# Substitutions in a minibinder against an Enterococcus BRCT domain-containing protein

The target was a BRCT domain-containing protein from Enterococcus cecorum.

Target sequence, possibly a single domain of the protein: MKNKIEGKRFTFTGTLNTMNRHEAEDRVLNLHGIVQQFVSGNTDYLVTGNYQLSLFEPELVTRKRKMADKLLSQGSDLKIINEDIFLEMIKL

Starting minibinder sequence: SNYLRPSEYTRGQLRDILQDIKDYVMMEKGRPLSGRSASRIFSYLEMWKQGRISHRETVRLIKEVLAQ

A model of the two together, with the target as the first chain:
């Protein structure tokens, strides 16, 4: 039935603690998911690493999250997930 | 879930931060951040990682680059 990754569209933002973004993106691609640079109406998951919110003002680094929140308010099925959830999804 | 201390960031993670800034610029201005601006911002992130400038100073310097 479902590979939670296959056929799903992922966007990444923020810093992952366990791997670089390109490594995370490769994991999605190897599981037959799709990687998108920006959040759009077709995005299934926004993976939020540690934003380092203490490092940056929200307007500099939260634009992808704000777009995701807007889509959610409009009824999108998009899910915002953290690194721990992402790691569980990419386990064998 | 936990924030890393500046010194704990890898250069790859600094590149991920820079990529978020590049994405922000593309979303807000419709054009890519210049290579020169990207290099300057990365240098500030490296200085932040090294403890040479504070978080507040790092944000201020990055904003100055983005305002040009």
């Amino acid at each position: 039935m479902k590979n939670k990754i296959e056929g799903k569209r992922f966007t990444f933002t923020g810093t992952l603690n366990t791997m670089n973004r390109h490594e995370a993106e490769d994991r999605v691609l190897n599981l037959h998911g799709i990687v998108q640079q920006f959040v759009s109406g077709n995005t299934d998951y926004l993976v939020t690493g540690n934003y380092q919110l203490s490092l940056f003002e929200p307007e500099l680094v939260t634009r992808k999250r704000k777009m995701a929140d807007k889509l959610l308010s409009q009824g999108s099925d998009l899910k915002i997930i953290n690194e721990d959830i992402f790691l569980e999804m990419i386990k064998l | 879930s936990n924030y890393l201390r500046p010194s704990e960031y890898t250069r790859g993670q600094l590149r991920d931060i820079l990529q978020d800034i590049k994405d922000y610029v593309m979303m807000e201005k419709g054009r890519p951040l210049s290579g020169r601006s990207a290099s300057r911002i990365f240098s500030y992130l490296e200085m932040w990682k090294q403890g040479r400038i504070s978080h507040r100073e790092t944000v201020r310097l990055i904003k100055e680059v983005l305002a040009q």

All structures and binding effects here were computed rather than measured, so they are at best plausible estimates.

## Asp23Leu

Asp23Leu, in the binder's first helix, was predicted to diminish binding. The aspartate had hydrogen-bonded to target Gln37, rested against Phe38 and formed a salt bridge with Lys64. The mutant could not be placed reliably on the target, plausibly because a leucine side chain can make neither polar interaction.

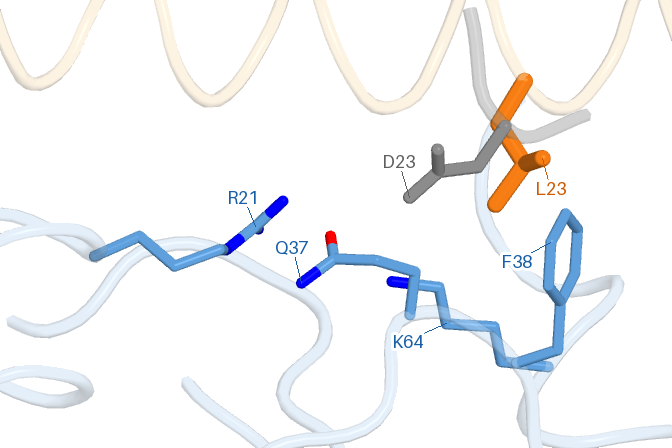
Binder Asp23Leu, with the old side chain in gray, the new one in orange, and target Arg21, Gln37, Phe38 and Lys64 in blue. Only one of the repeated predictions is pictured each time, with dashes for its possible hydrogen bonds; the text counts only contacts that most of the models share.

## Gln13Trp + Asp23Glu

With Gln13Trp + Asp23Glu, computed binding went down sharply. Binder Gln13, also in the first helix, had touched target Thr15 and hydrogen-bonded to the backbone of Leu16. Tryptophan added bulk there, while glutamate kept the charge at position 23 but lengthened its reach. No dependable complex emerged, and neither substitution could be blamed alone.

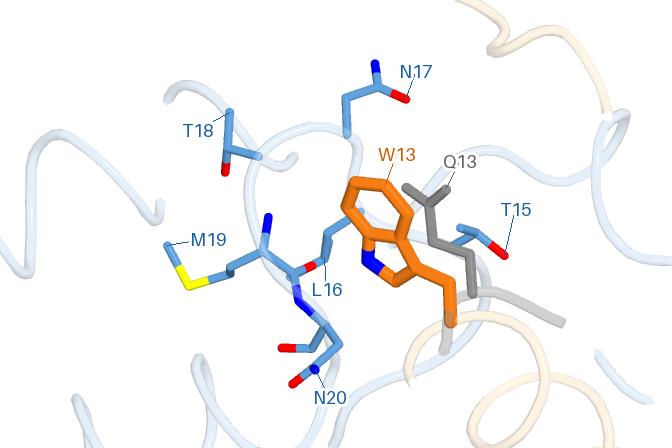
Binder Gln13Trp beside the target stretch from Thr15 to Asn20.

## Asn2Ser

Asn2Ser left computed binding essentially unchanged, and the starting sequence remained the working design. In the binder's opening loop, backbone hydrogen bonds to target Asn17 and Asn50 gave way to glancing contact. Either they mattered little, or gains elsewhere compensated, including a hydrogen bond from binder Tyr24 to the backbone of target Glu59.

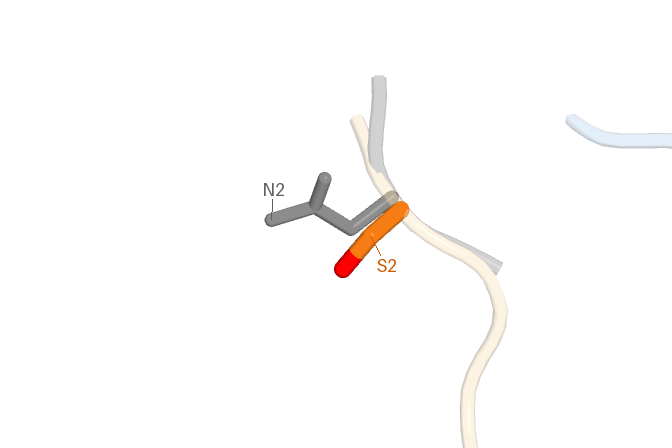
Binder Asn2Ser, with no target residue near enough to be drawn.

## His55Asp

The calculation favored His55Asp, which entered the working design. In the binder's third helix, histidine had only grazed target Ser54 and Phe56, and aspartate only grazed target Leu55. Such faint contacts did not explain the gain.

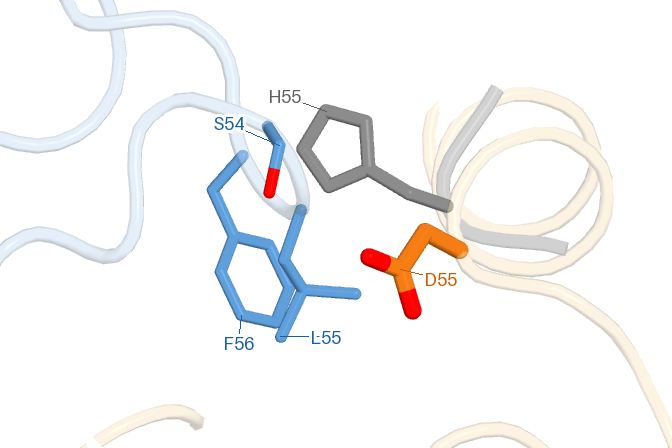
Binder His55Asp with target Ser54, Leu55 and Phe56.

## Tyr24Phe

Tyr24Phe made no appreciable difference to predicted binding and was not kept. The ring, on the first helix, still lay against target Glu59 and Leu60 and now also met Arg63. The tyrosine hydroxyl therefore appeared dispensable.

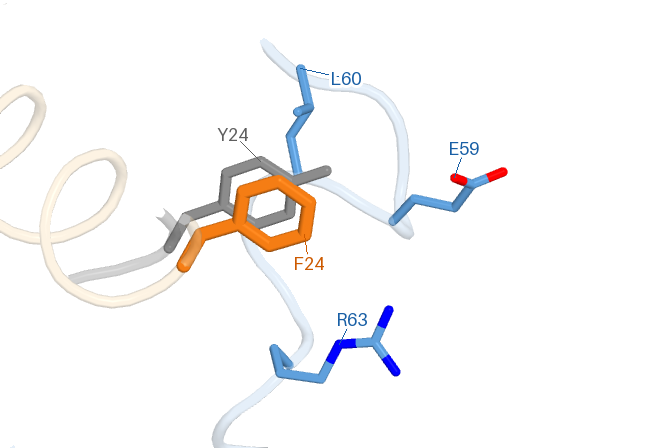
Binder Tyr24Phe with target Glu59, Leu60 and Arg63.

## Asp23Leu in the His55Asp background

Made again in the working design carrying Asp55, Asp23Leu was strongly disfavored by the calculation. Leucine kept contact with target Phe38 but lost the hydrogen bond to Gln37 and the salt bridge to Lys64. Binder Met26 also parted from target Phe38, although binder Ile21 reached target Phe56. Hydrophobic contact apparently could not replace the carboxylate's polar bonds.

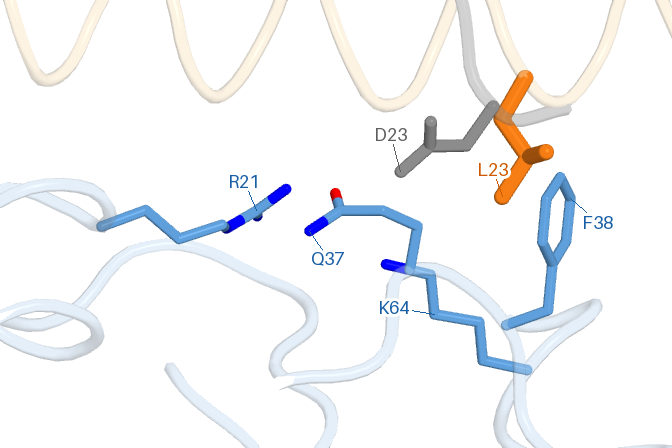
Binder Asp23Leu among target Arg21, Gln37, Phe38 and Lys64.

## Leu4Thr

Leu4Thr was predicted to boost binding and was carried forward. Leucine, in the opening loop, had merely brushed target Asn17 and Gln52, whereas threonine hydrogen-bonded through its backbone to Gln52. Binder Ile17 gained contact with target Thr15, while binder Asn2 lost its backbone hydrogen bonds and binder Tyr3 left target Asn50. The benefit may thus have come from a repositioned loop more than from the new hydroxyl.

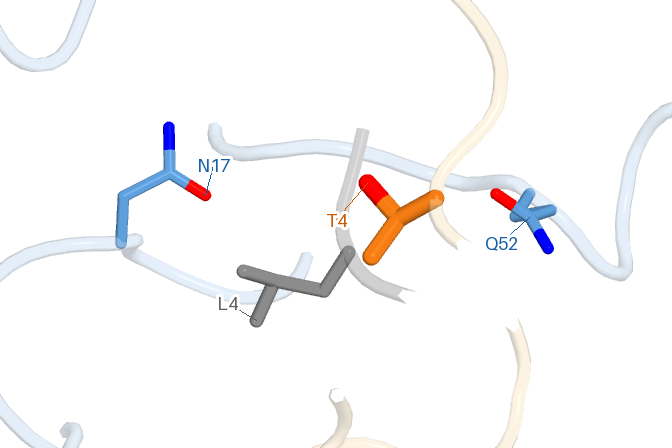
Binder Leu4Thr with target Asn17 and Gln52.

## Thr10Gln + Met26Ile

Computed binding went up with Thr10Gln + Met26Ile, and both first-helix substitutions joined the working design. Position 10 had no persistent target contact before or after, and isoleucine sat against target Phe38 as methionine had.

Elsewhere, binder Tyr9 gained hydrogen bonds to the backbone of target Leu16 and Asn17 and contact with Met19, while binder Tyr3 and Thr4 let go of target Gln52. The closer engagement of Tyr9 may have accounted for the gain, but neither substitution was tested alone.

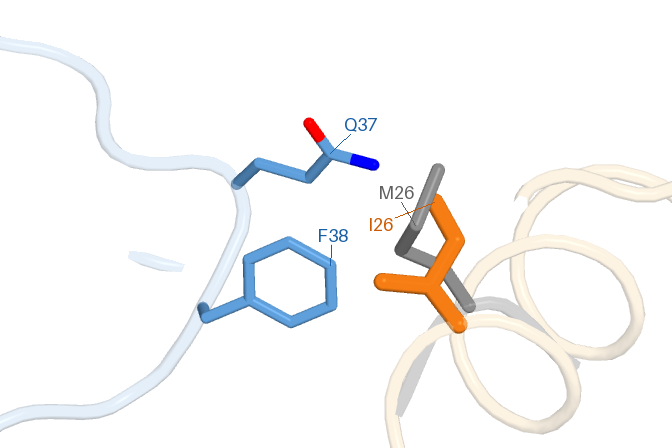
Binder Met26Ile with target Gln37 and Phe38.

## Thr4Lys

The calculation disfavored Thr4Lys. By this stage the loop threonine had no lasting contact with the target, and lysine made none either. Binder Lys49 even gained a hydrogen bond to target Gln52, so the contacts left the decline unexplained.

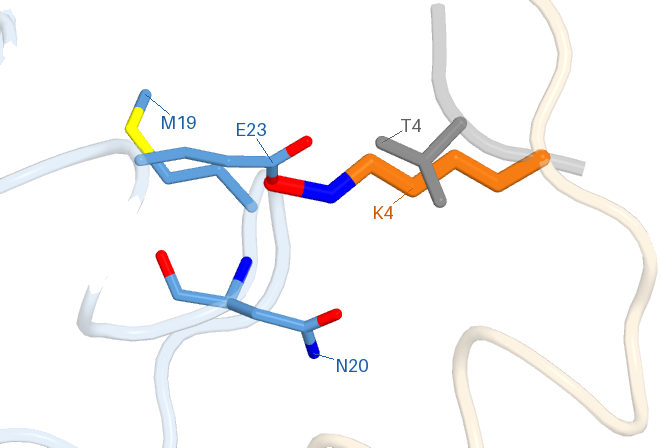
Binder Thr4Lys with target Met19, Asn20 and Glu23.

## Tyr24Ile + Asp55Met

Tyr24Ile + Asp55Met was predicted to diminish binding greatly. Tyrosine had spanned target Glu59, Leu60 and Arg63, but the smaller isoleucine reached only Leu60. Binder Asp55, which by now leaned on target Leu53, became a methionine touching target Phe56 instead. Binder Thr58 and Val59 also lost Leu53, and binder Asp16 lost a backbone hydrogen bond to target Arg21. Either substitution, or both, could have been responsible.

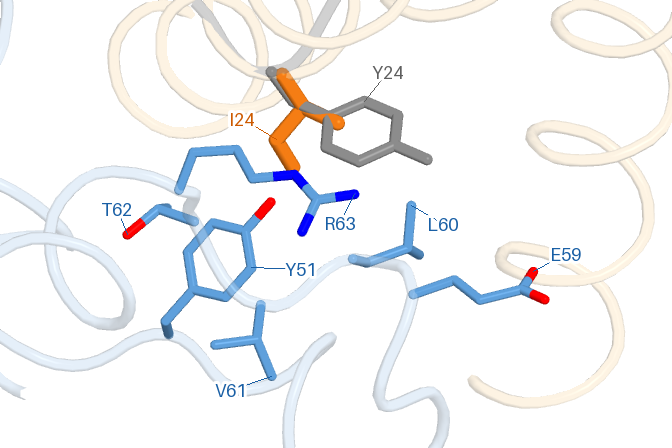
Binder Tyr24Ile with target Tyr51 and the stretch from Glu59 to Arg63.

## Asp20Glu

Asp20Glu sent computed binding steeply down. The first-helix aspartate had hydrogen-bonded to the backbone of target Gly14 and formed salt bridges with Arg21 and Lys64. Glutamate kept these and added a hydrogen bond to target Thr13.

However, binder Asp16 lost its backbone hydrogen bond to target Arg21, and binder Ile17 and Val59 separated from target Thr15 and Leu53, respectively. The extra methylene may have pushed the partners apart, so that a local gain cost contacts elsewhere.

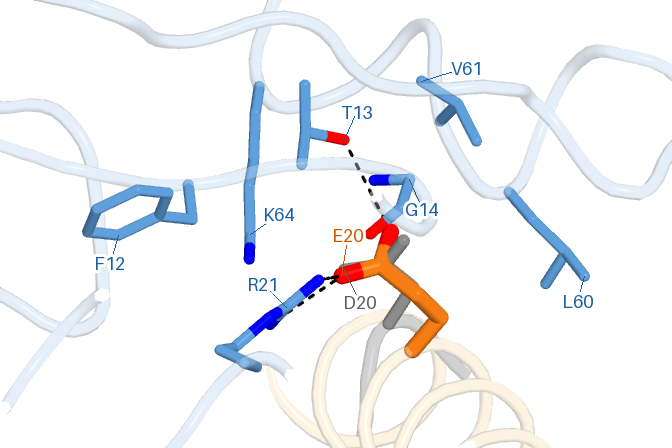
Binder Asp20Glu among target residues including Thr13, Gly14, Arg21 and Lys64.

## Ile17Thr

Ile17Thr, in the first helix, was disfavored by the calculation. Isoleucine had fitted against target Thr15 and Gln52, whereas threonine only skimmed Thr15 and Leu53. The smaller, more polar side chain probably left this space underfilled.

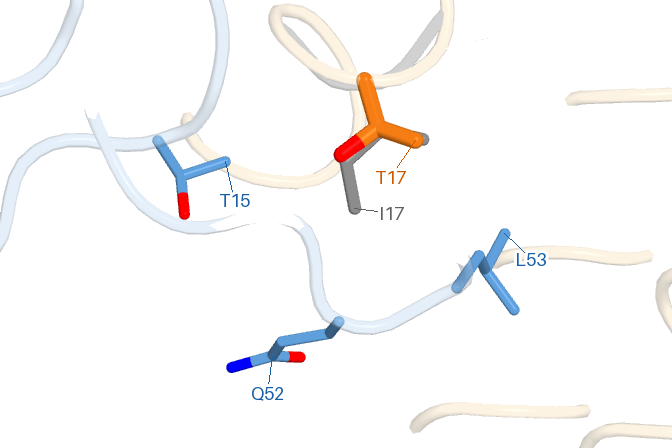
Binder Ile17Thr with target Thr15, Gln52 and Leu53.

## Val59Lys

Computed binding went down with Val59Lys. From the third helix, valine had contacted target Leu53 and Glu57, while lysine met Leu55 instead and formed no salt bridge with Glu57. A long, charged chain seemed a poor replacement for a compact hydrophobic one.

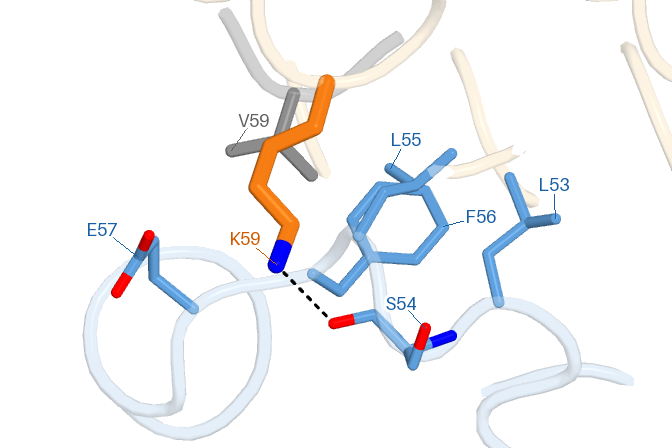
Binder Val59Lys beside the target loop from Leu53 to Glu57.

## Gly12Glu + Gln13Lys

The calculation heavily disfavored Gly12Glu + Gln13Lys. Glutamate hydrogen-bonded to target Asn20, which glycine had scarcely reached, and lysine traded glutamine's contact with target Thr15 for a hydrogen bond to the backbone of Leu16. Binder Tyr9 lost its own hydrogen bonds to Leu16 and Asn20. The new first-helix side chains may have displaced it, although their individual effects were not separated.

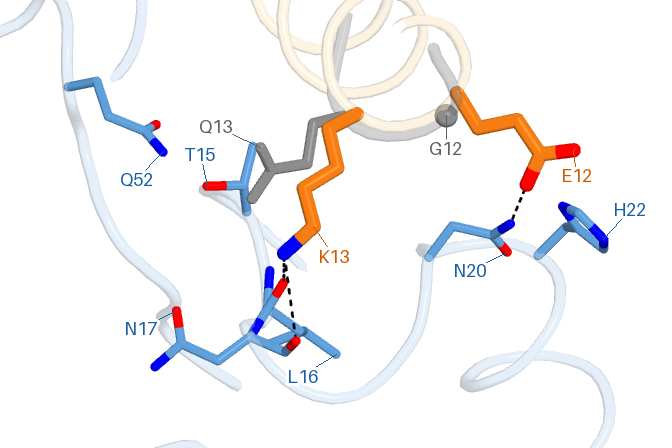
Binder Gly12Glu + Gln13Lys with target residues including Thr15, Leu16, Asn17 and Asn20.

## Val59Trp

Val59Trp was predicted to diminish binding. Tryptophan retained target Leu53 and Glu57, added Phe56, Leu60 and Val61, and hydrogen-bonded to the Leu53 backbone. Binder Leu66 also reached target Leu60. These richer contacts did not explain the outcome, although the lysine and tryptophan mutants together suggested a preference for a small side chain.

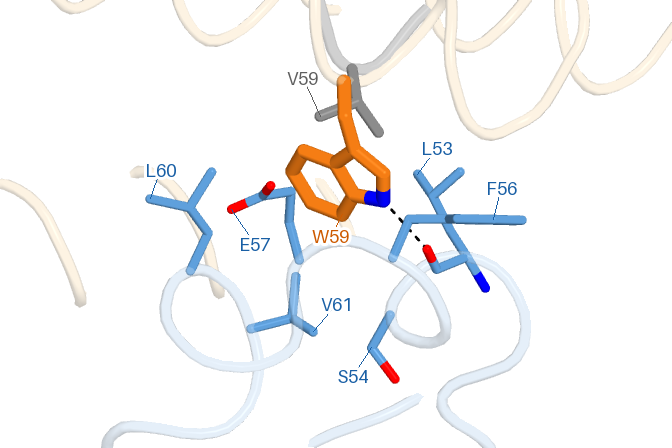
Binder Val59Trp with target residues including Leu53, Phe56, Glu57, Leu60 and Val61.

## Glu8Trp + Asp20Leu

With Glu8Trp + Asp20Leu, computed binding went far down. Binder Glu8 had made only marginal contact with target Asn20, whereas binder Asp20 had held target Gly14, Arg21 and Lys64. The mutant's position on the target was uncertain. Loss of the carboxylate seemed the likelier cause, but this pair could not establish that.

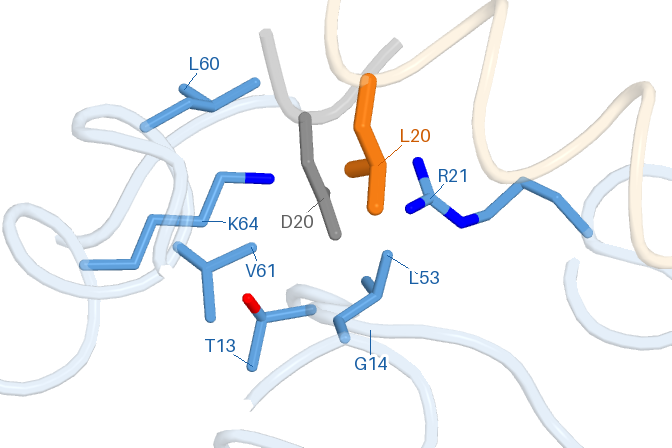
Binder Asp20Leu among target residues including Gly14, Arg21 and Lys64.

## Asp20Thr

Asp20Thr was predicted to diminish binding severely. No trustworthy arrangement of the complex was found. Threonine is small and polar but uncharged, so it could not replace the salt bridges to target Arg21 and Lys64. Taken with the glutamate mutant, this suggested that the site needed both aspartate's charge and its short reach.

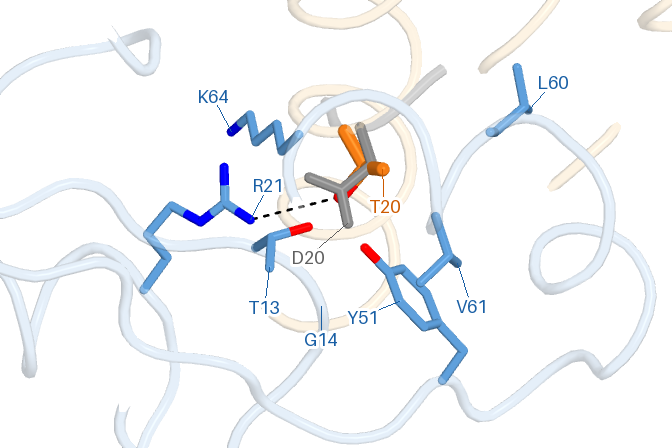
Binder Asp20Thr among target residues including Thr13, Gly14, Arg21 and Lys64.

## Leu4Thr + Thr10Gln + Met26Ile + His55Asp

The best design overall carried Leu4Thr + Thr10Gln + Met26Ile + His55Asp. The calculation strongly favored it over the starting design, and its interface was predicted with confidence.

Final sequence: SNYTRPSEYQRGQLRDILQDIKDYVIMEKGRPLSGRSASRIFSYLEMWKQGRISDRETVRLIKEVLAQ

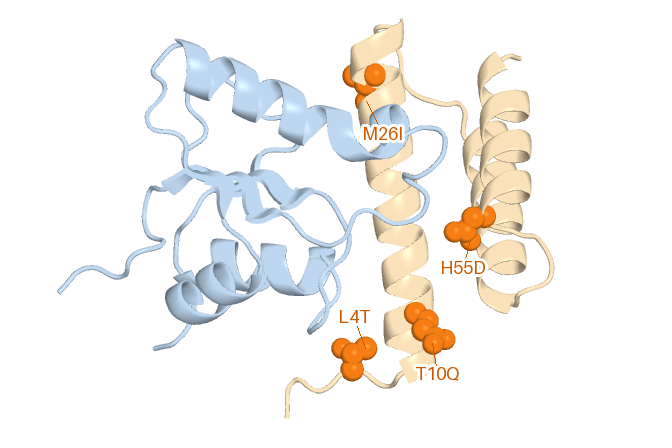
The whole final complex, with the target in pale blue, the binder in pale orange and the substituted side chains as orange spheres.

## What the predictions favored against this target

The predictions favored short acidic side chains on the binder's first helix: Asp20 facing target Gly14, Arg21 and Lys64, and Asp23 facing target Gln37 and Lys64. Binder Asp16 and Glu28 engaged target Arg21 and Arg63, respectively, but were never varied.

Around these acids, the favored design placed hydrophobic Ile17 against target Thr15 and Gln52, an aromatic ring at position 24 across target Glu59, Leu60 and Arg63, and Ile26 and Met27 against target Phe38. Binder Tyr9 hydrogen-bonded to the backbone of target Leu16 and Asn17. On the third helix, Asp55, Thr58 and a compact Val59 met target Leu53, while binder Lys63 paired with target Glu57. At binder position 4, threonine was preferred to leucine or lysine, despite having no lasting contact in the final complex.

The calculations argued against neutralizing Asp20 or Asp23, lengthening Asp20, making Ile17 smaller and polar, enlarging Val59 and, more tentatively, crowding Tyr9. Extra contacts at one position did not ensure better predicted binding, particularly when other parts of the binder lost theirs.